# Designing a minibinder against a Methylobacterium oxoisomerase

The target is TDP-4-oxo-6-deoxy-alpha-D-glucose-3,4-oxoisomerase from Methylobacterium.

Target sequence: MQLIRGVEILNYRTHVDDRGKLAAFDEFDNIPFPPRRVFFLKVDDPDRTRGGHANSCDEFIMPLSGSVLVEVDNGRECCSVHLDTRDRALWIKSGIVINLREFESNTVLLICASASYRDTRHFDHPQPHLFMADDFV

Starting binder sequence: QSQQQRAYMYLAFLAKLLELLSELEEFEVEIELGDPEEAVEQIREIFDEFEERELSEETREEIREIREEFEEEVER

Predicted complex (target, then binder):
Amino acid sequence: MQLIRGVEILNYRTHVDDRGKLAAFDEFDNIPFPPRRVFFLKVDDPDRTRGGHANSCDEFIMPLSGSVLVEVDNGRECCSVHLDTRDRALWIKSGIVINLREFESNTVLLICASASYRDTRHFDHPQPHLFMADDFV
Amino acid sequence: QSQQQRAYMYLAFLAKLLELLSELEEFEVEIELGDPEEAVEQIREIFDEFEERELSEETREEIREIREEFEEEVER
Repeated sequence: MQLIRGVEILNYRTHVDDRGKLAAFDEFDNIPFPPRRVFFLKVDDPDRTRGGHANSCDEFIMPLSGSVLVEVDNGRECCSVHLDTRDRALWIKSGIVINLREFESNTVLLICASASYRDTRHFDHPQPHLFMADDFV
Repeated sequence: QSQQQRAYMYLAFLAKLLELLSELEEFEVEIELGDPEEAVEQIREIFDEFEERELSEETREEIREIREEFEEEVER
């Protein structure tokens, strides 16, 4: 489901065993790109913020526990979404400025990127030409 | 195909490890997946780092079990 151009909400069927673990992690074959970098981030400070940049690659962001407010800007629209369940993730295409804030205490995020660190550029402003290339017609 | 399935398998082991460490302070763990041998070595370094932490005996034993399963899968 498209949130704004360049940002989609992805819904997953969560397979939760007896302990509420990442039992459905091996069902993430629906990540919309082959991951080249993966981050696991644990944040325990509600005043923590991350981001403020657009990347030259795609990213996938999913809360493994806790919650975070995700702000996105494609250069024409700004939006925010609260990620607070394991059955929902964001696909953030290249050129989207993203900010993460309002972390719930003990939040753990999974973040996948479509390019290696060496091949990734950062921009202070949205780069519509990057995500519009994906949407060619 | 099999490379993508291996990447997901490696991530599953990391997820198991990191769920055991819910009591730890903030952390950030990053893995590059482009080269399979480098990915395996990075994961080994992560296991080494967390095995050096002050942890309960129960948690330490669980980490060893996850690490053994990981290494068996790598050698497959």

Every structure and binding outcome described here is a computational prediction, not a measurement.

## Round 1: Glu25Pro + Ile31Val + Glu32Asp

The binder's loop residue Glu25 grazes target Lys42. In its first strand, Ile31 pairs backbones with target Val38, while Glu32 rests on target Arg37 and Ser116 and hydrogen-bonds to the Tyr117 backbone. With these swaps, binding rises, per the model, and the variant becomes the template, the best design so far and the base for further swaps.

Pro25 remains peripheral and Val31 keeps the pairing. Asp32 trades its Ser116 and Tyr117 contacts for a salt bridge with target Arg36. That charge pair may help, though no swap is tested alone.

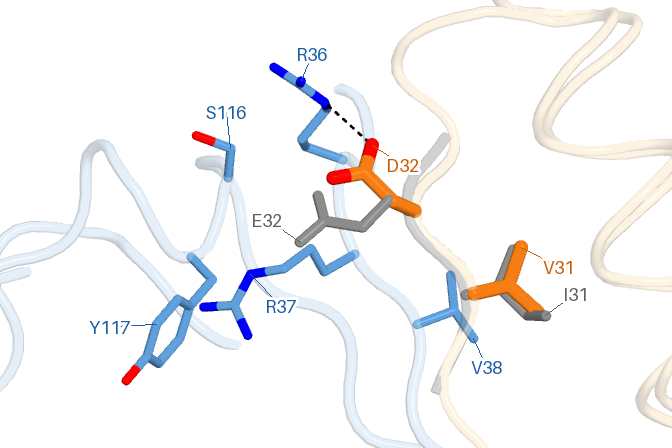
Glu32Asp and Ile31Val near target Arg36, Arg37 and Val38, with old side chains gray, new ones orange and target residues blue. The close-ups each come from a single predicted structure, whose polar contacts are dashed; only those that persist from model to model count as bonds in the text.

## Round 2: Leu21Lys + Phe27Leu

Binder Leu21 brushes target Lys42, while Phe27 packs against target Phe40 and Lys42 and pairs with the Lys42 backbone. Under these swaps, predicted affinity moves downward, and the template stays.

Lys21 is as marginal as its predecessor. Leu27 keeps the pairing but loses the packing, suggesting that a broad ring covers this surface better than leucine.

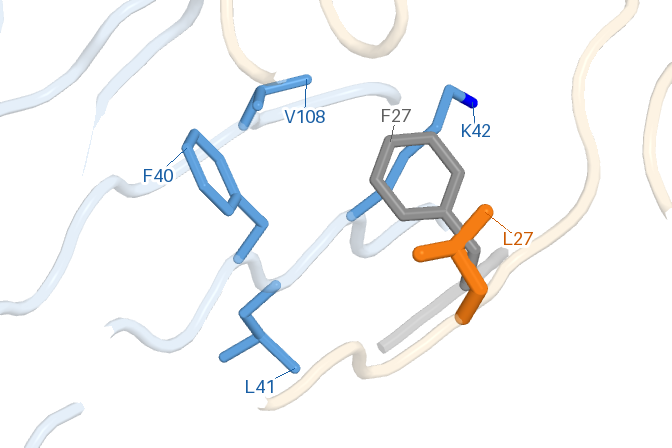
Phe27Leu near target Phe40, Leu41 and Lys42.

## Round 3: Leu11Lys + Phe27Ser + Leu33Phe

Leu11, in the binder's first helix, lies against target Phe28, Val38 and Phe40. Binder Phe27 covers target Phe40 and Lys42, and Leu33 touches target Pro35 and Val38. For this combination, modelled binding gets much worse, so it is discarded.

Lys11 loses Val38 and Phe40, Ser27 retains only backbone pairing, and Phe33 loses Pro35. Placing a charge on a nonpolar patch while removing a ring probably weakens hydrophobic packing.

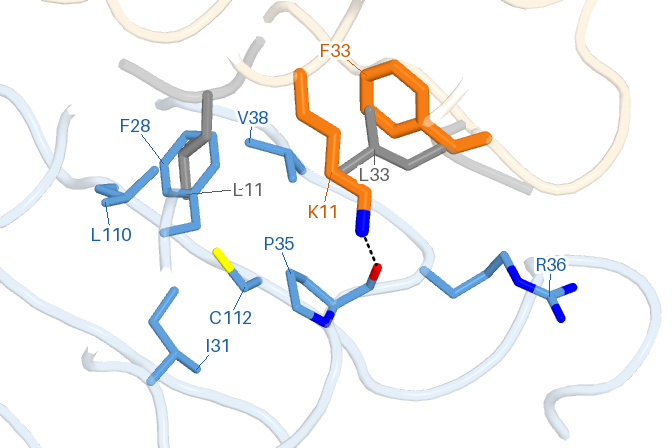
Leu11Lys and Leu33Phe near target Phe28, Pro35, Arg36 and Val38.

## Round 4: Leu21Thr + Val31Asp

Binder Leu21 lightly touches target Lys42, and Val31 pairs with the target Val38 backbone. In this model, the swaps appear to leave the binder far worse at binding, and neither is kept.

Thr21 has no lasting contact. Asp31 preserves the pairing, but the binder shifts position. Aspartate is a poor strand former and costly to bury, which may unsettle this segment.

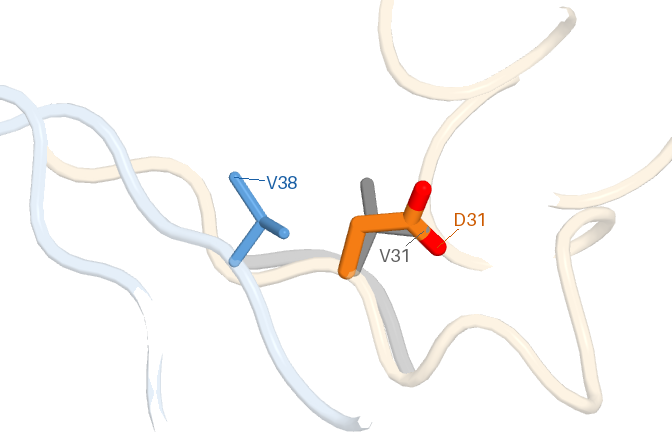
Val31Asp beside target Val38.

## Round 5: Tyr8Val + Ala15Lys

On the binder's helix, Tyr8 contacts target Phe28, Asp29 and Pro35, and Ala15 touches target Phe25. With both swapped, binding rises, per the model, giving a new template.

Val8 keeps only Phe28. Lys15 reaches target Phe28, Phe40 and Leu64, although its charge approaches target Arg86. Lysine's long hydrocarbon stem may supply useful packing, but its share of the gain is unresolved.

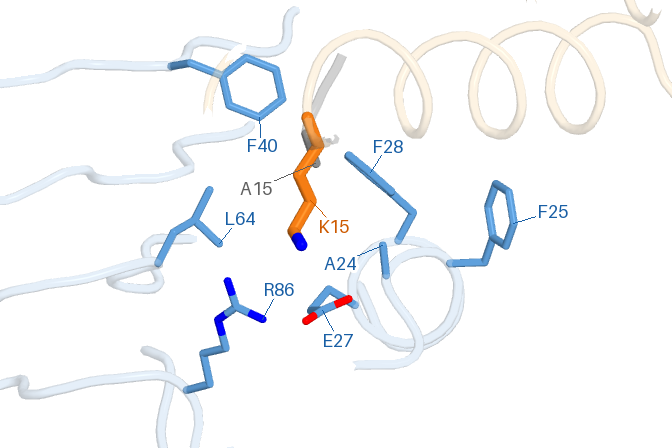
Ala15Lys near target Phe25, Phe28, Phe40, Leu64 and Arg86.

## Round 6: Ser22Ala + Glu28Leu

The backbone of binder Ser22 hydrogen-bonds to target Lys42. Binder Glu28 packs on target Leu41 and forms a salt bridge with Arg50. Under this pair, computed affinity falls sharply, and the template is unchanged.

Ala22 keeps the hydrogen bond. Leu28 adds contact with target Phe39 but cannot pair with Arg50, while binder Lys15 and Val29 slip off target Phe40. The added nonpolar contact seems a poor exchange for these losses.

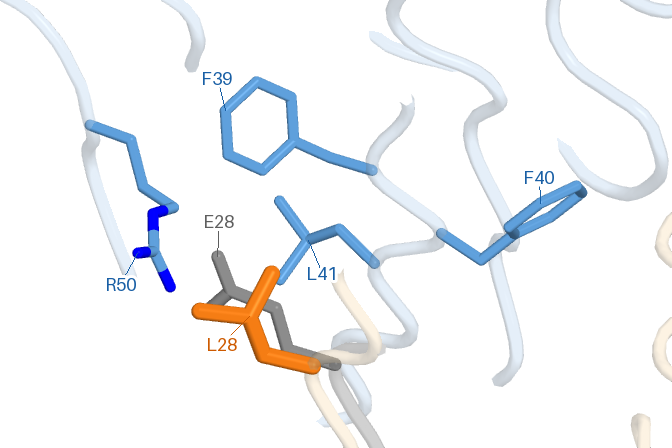
Glu28Leu near target Phe39, Leu41 and Arg50.

## Round 7: Met9Phe + Leu11Tyr + Glu28Asp

Binder Met9 has no steady partner, Leu11 sits on target Phe28 and Val38, and Glu28 bridges to target Arg50. When it comes to these swaps, predicted binding gets worse, and they are dropped.

Phe9 also finds no partner. Tyr11 adds target Phe40, which binder Lys15 loses, and Asp28 bridges to both target Arg48 and Arg50. The contacts do not readily explain the decline.

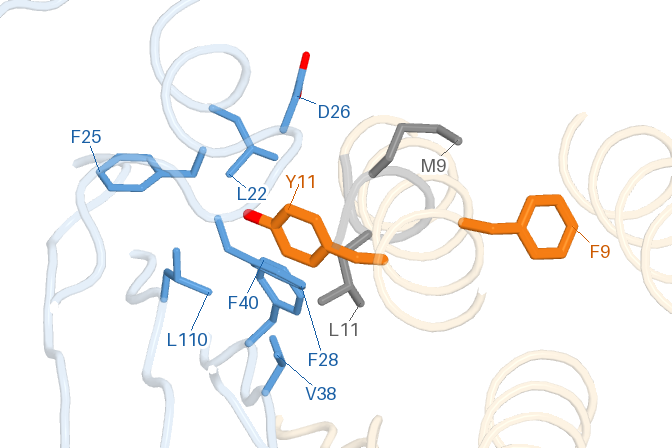
Leu11Tyr and Met9Phe near target Phe25, Phe28, Val38 and Phe40.

## Round 8: Glu30His + Asp32Asn + Leu33Phe

Binder Glu30 and Asp32 form salt bridges with target Arg37 and Arg36, respectively, and Leu33 rests on target Pro35 and Arg36. In this model, the variant appears far worse at binding, so the template stands.

His30 packs on target Phe39 without a salt bridge, Asn32 only skims the surface, and Phe33 adds target Val38. Removing both negative charges opposite adjacent arginines is a plausible cause, though Phe33 may contribute.

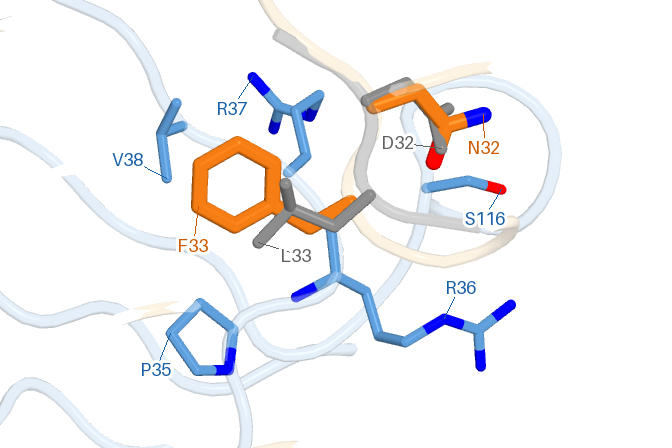
Leu33Phe and Asp32Asn near target Pro35, Arg36, Arg37 and Val38.

## Round 9: Leu11Arg + Glu26Asn + Val31Thr

Binder Leu11 contacts target Phe28 and Val38, Glu26 lies loosely near target Asp44 and Arg48, and Val31 pairs with target Val38. With these swaps, binding drops steeply, per the model, and the variant is set aside.

No reliable bound arrangement emerges, so new contacts cannot be assigned. As in round 3, a charge at binder position 11 is suspect, though the other swaps could share responsibility.

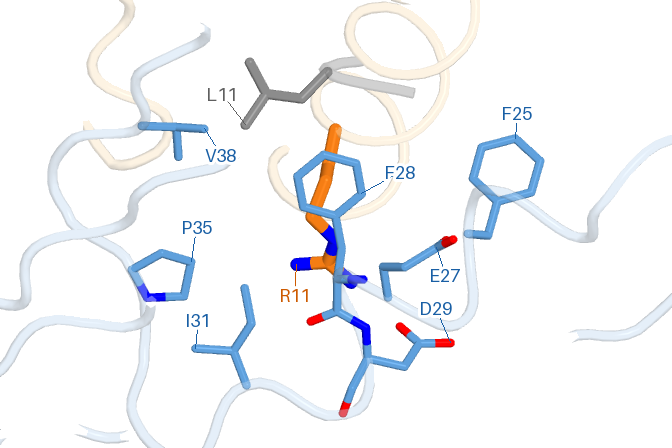
Leu11Arg, overlaid on the earlier design's pose, near target Phe28, Pro35 and Val38.

## Round 10: Leu18Val

Leu18, in the binder's helix, packs against target Phe40. Under this single swap, predicted affinity moves upward, and Val18 enters the template.

Val18 still touches Phe40. Binder Leu11 regains that ring, Lys15 reaches target Glu27, and Glu26 bridges to target Arg48, while Glu30 loses its bridge to target Arg37. The shorter side chain may let the helix settle more snugly.

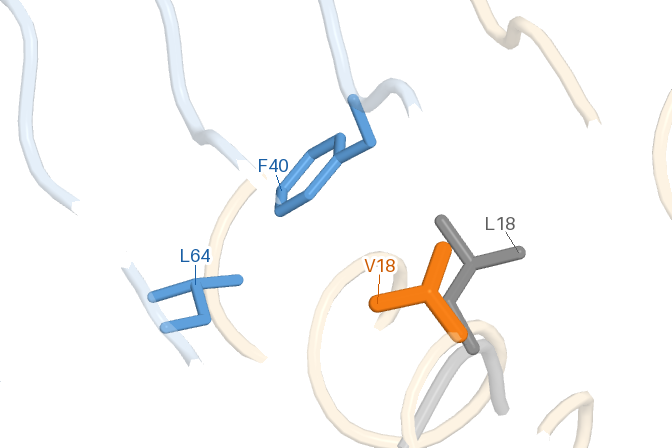
Leu18Val near target Phe40 and Leu64.

## Round 11: Glu26Lys

Glu26, in a binder loop, forms a salt bridge with target Arg48. When its charge is reversed, modelled binding stays about where it was, and the template keeps glutamate.

Lys26 packs on target Val43 and Asp44 and bridges to Asp44. With partners of both signs nearby, one charge pair apparently substitutes for another.

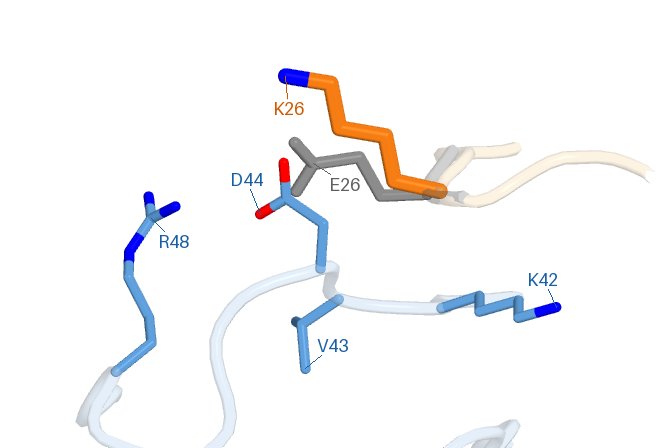
Glu26Lys near target Val43, Asp44 and Arg48.

## Round 12: Leu14Gln

Leu14, in the binder's helix, rests on target Phe40. In this model, glutamine appears to leave the binder far worse at binding, so leucine stays.

Gln14 makes no steady contact and the binder shifts, pulling Val8 from target Phe28 and Lys15 from target Glu27. The polar amide probably cannot replace leucine as an anchor against the ring.

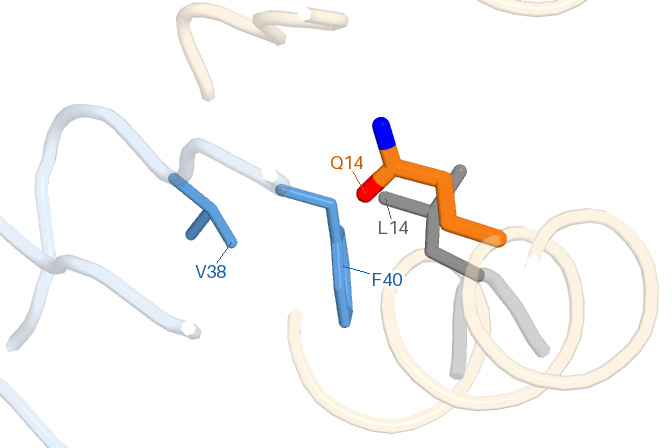
Leu14Gln near target Val38 and Phe40.

## Round 13: Gln4Tyr + Val29Ile

Binder Gln4 has no regular contact, and Val29 pairs with the backbone of target Phe40. With these swaps, binding holds roughly steady, per the model, and neither is adopted here.

Tyr4 packs on target Ile31, Phe33, Pro34 and Pro35 and hydrogen-bonds to the nearby target backbone. Ile29 adds packing on Phe40, while binder Glu26 loses its bridge to target Arg48. It is unclear why the broader contact brings no gain.

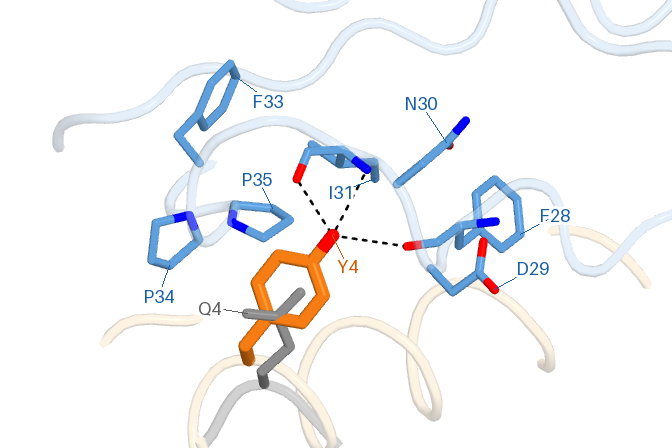
Gln4Tyr near target Phe28, Ile31, Phe33, Pro34 and Pro35.

## Round 14: Leu14Gln + Phe27Tyr

Binder Leu14 and Phe27 both contact target Phe40, and Phe27 also engages target Lys42. Under these swaps, computed affinity moves far downward, leaving the template in place.

Tyr27 preserves the old ring's contacts, but the binder shifts and Gln14 only grazes target Arg19, Gly20 and Lys21. Since Leu14Gln alone causes a large predicted loss, this round says little about tyrosine.

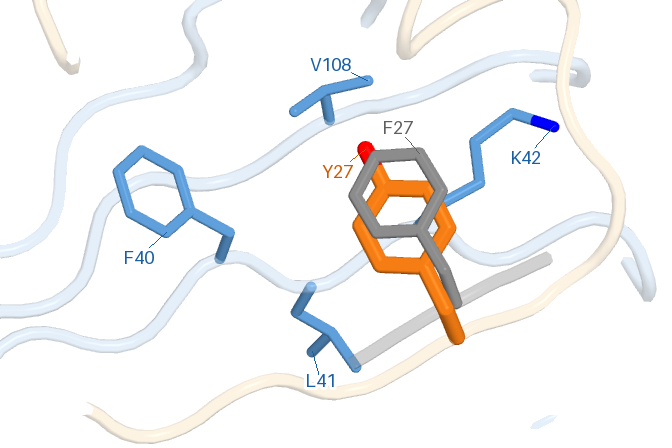
Phe27Tyr near target Phe40, Leu41 and Lys42.

## Round 15: Leu14Gln + Glu26Gly + Gly34Thr

Binder Leu14 packs on target Phe40, Glu26 bridges to target Arg48, and Gly34 brushes target Arg36. For this set, predicted binding gets much worse, and nothing carries forward.

The Gly26 backbone hydrogen-bonds to target Asp44, and Thr34 packs on Arg36. The binder again shifts, with Gln14 leaving Phe40 and Leu11 leaving target Phe28 and Val38. Losing Leu14 is probably explanation enough.

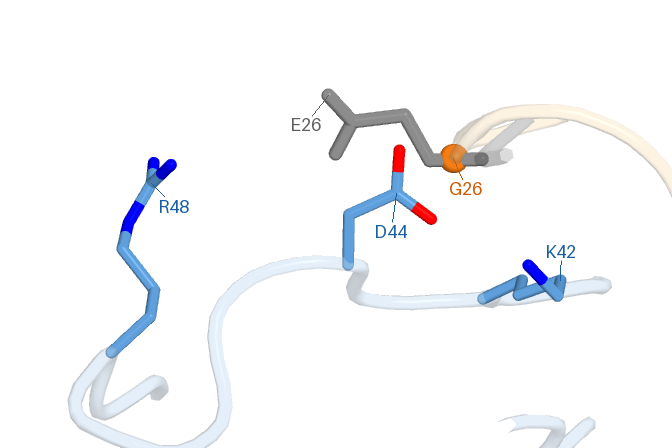
Glu26Gly near target Lys42, Asp44 and Arg48.

## Round 16: Val8Tyr + Leu11Ile + Val29Ile

Binder Val8 touches target Phe25 and Phe28, Leu11 contacts target Phe28, Val38 and Phe40, and Val29 pairs with the Phe40 backbone. In this model, the swaps appear to leave the binder better at binding, and all join the template.

Tyr8 and Ile11 both pack on target Phe28 and Pro35, with Ile11 retaining Val38. Ile29 adds packing on Phe40, and binder Glu30 recovers its bridge to target Arg37. The nonpolar surface may be more evenly covered, although no single swap can claim the gain.

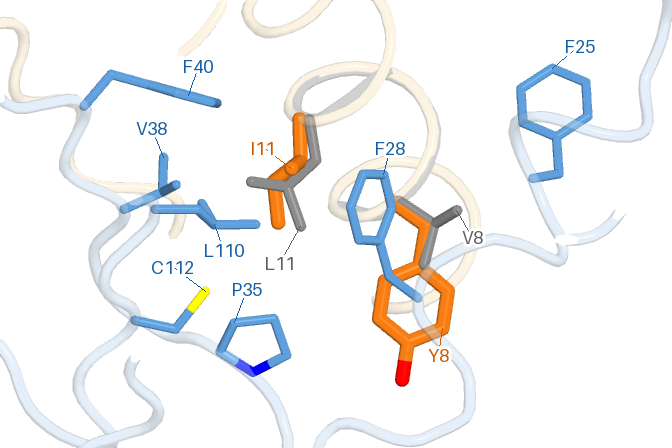
Leu11Ile and Val8Tyr near target Phe28, Pro35, Val38 and Phe40.

## Round 17: Lys15Ala + Glu30Asp + Gly34Thr

Binder Lys15 packs on target Phe28, Phe40 and Leu64 and bridges to target Glu27. Binder Glu30 bridges to target Arg37, and Gly34 skims target Arg36. With these swaps, binding is about unchanged, per the model, and the template is retained.

Ala15 touches only Phe40, Asp30 keeps the salt bridge, and Thr34 stays peripheral. Binder Asp32 loses its bridge to Arg36, and Phe27 its packing on Phe40. Those contacts and the reach of Lys15 seem dispensable in this setting, unless the swaps offset one another.

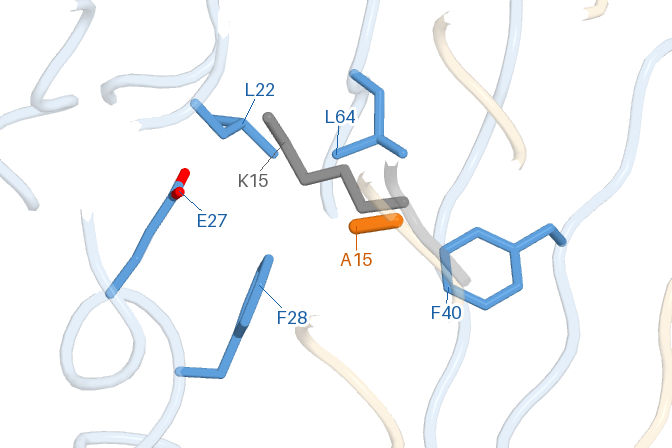
Lys15Ala near target Glu27, Phe28, Phe40 and Leu64.

## The final design

The best design comes from round 16. It has a confidently modelled interface and is predicted to bind far better than the start, from which it differs by Leu11Ile + Ala15Lys + Leu18Val + Glu25Pro + Val29Ile + Ile31Val + Glu32Asp.

Final binder sequence: QSQQQRAYMYIAFLKKLVELLSELPEFEIEVDLGDPEEAVEQIREIFDEFEERELSEETREEIREIREEFEEEVER

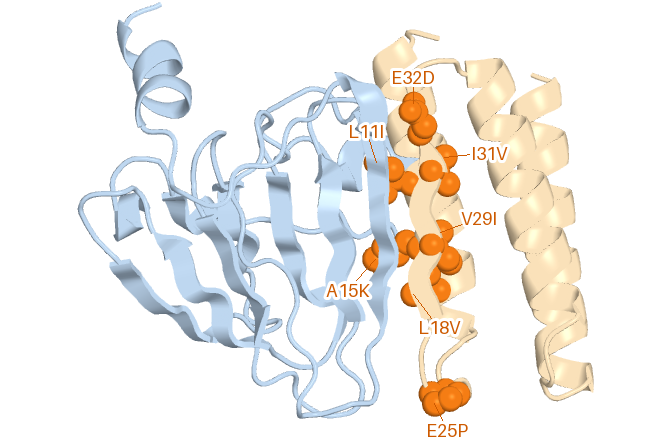
The final complex, with the target pale blue, the binder pale orange and side chains that differ from the start as orange spheres.

## What this target wants from a binder

The predictions favor a binder whose strand and adjoining loop, through positions 27, 29, 31 and 33, pair backbones with target Lys42, Phe40, Val38 and Arg36, while a helix covers target Phe28, Pro35, Val38 and Phe40.

The clearest side-chain preferences lie against target Phe40: binder position 14 favors leucine over glutamine, and position 18 favors valine over leucine. Combined swaps suggest isoleucine or leucine at binder position 11, an aromatic ring at 27, valine or isoleucine at 29 and 31, and leucine at 33. They also support acidic residues at binder positions 28, 30 and 32, facing target Arg50, Arg37 and Arg36, although no single salt bridge is shown to be essential. Binder positions 8 and 15 appear more permissive, and 26 accepts either charge.

The modelled results argue against polar or charged residues at binder positions 11, 14 and 31, against shrinking the ring at 27, and against neutralizing 30 and 32 together. Extra contacts alone do not reliably improve predicted binding.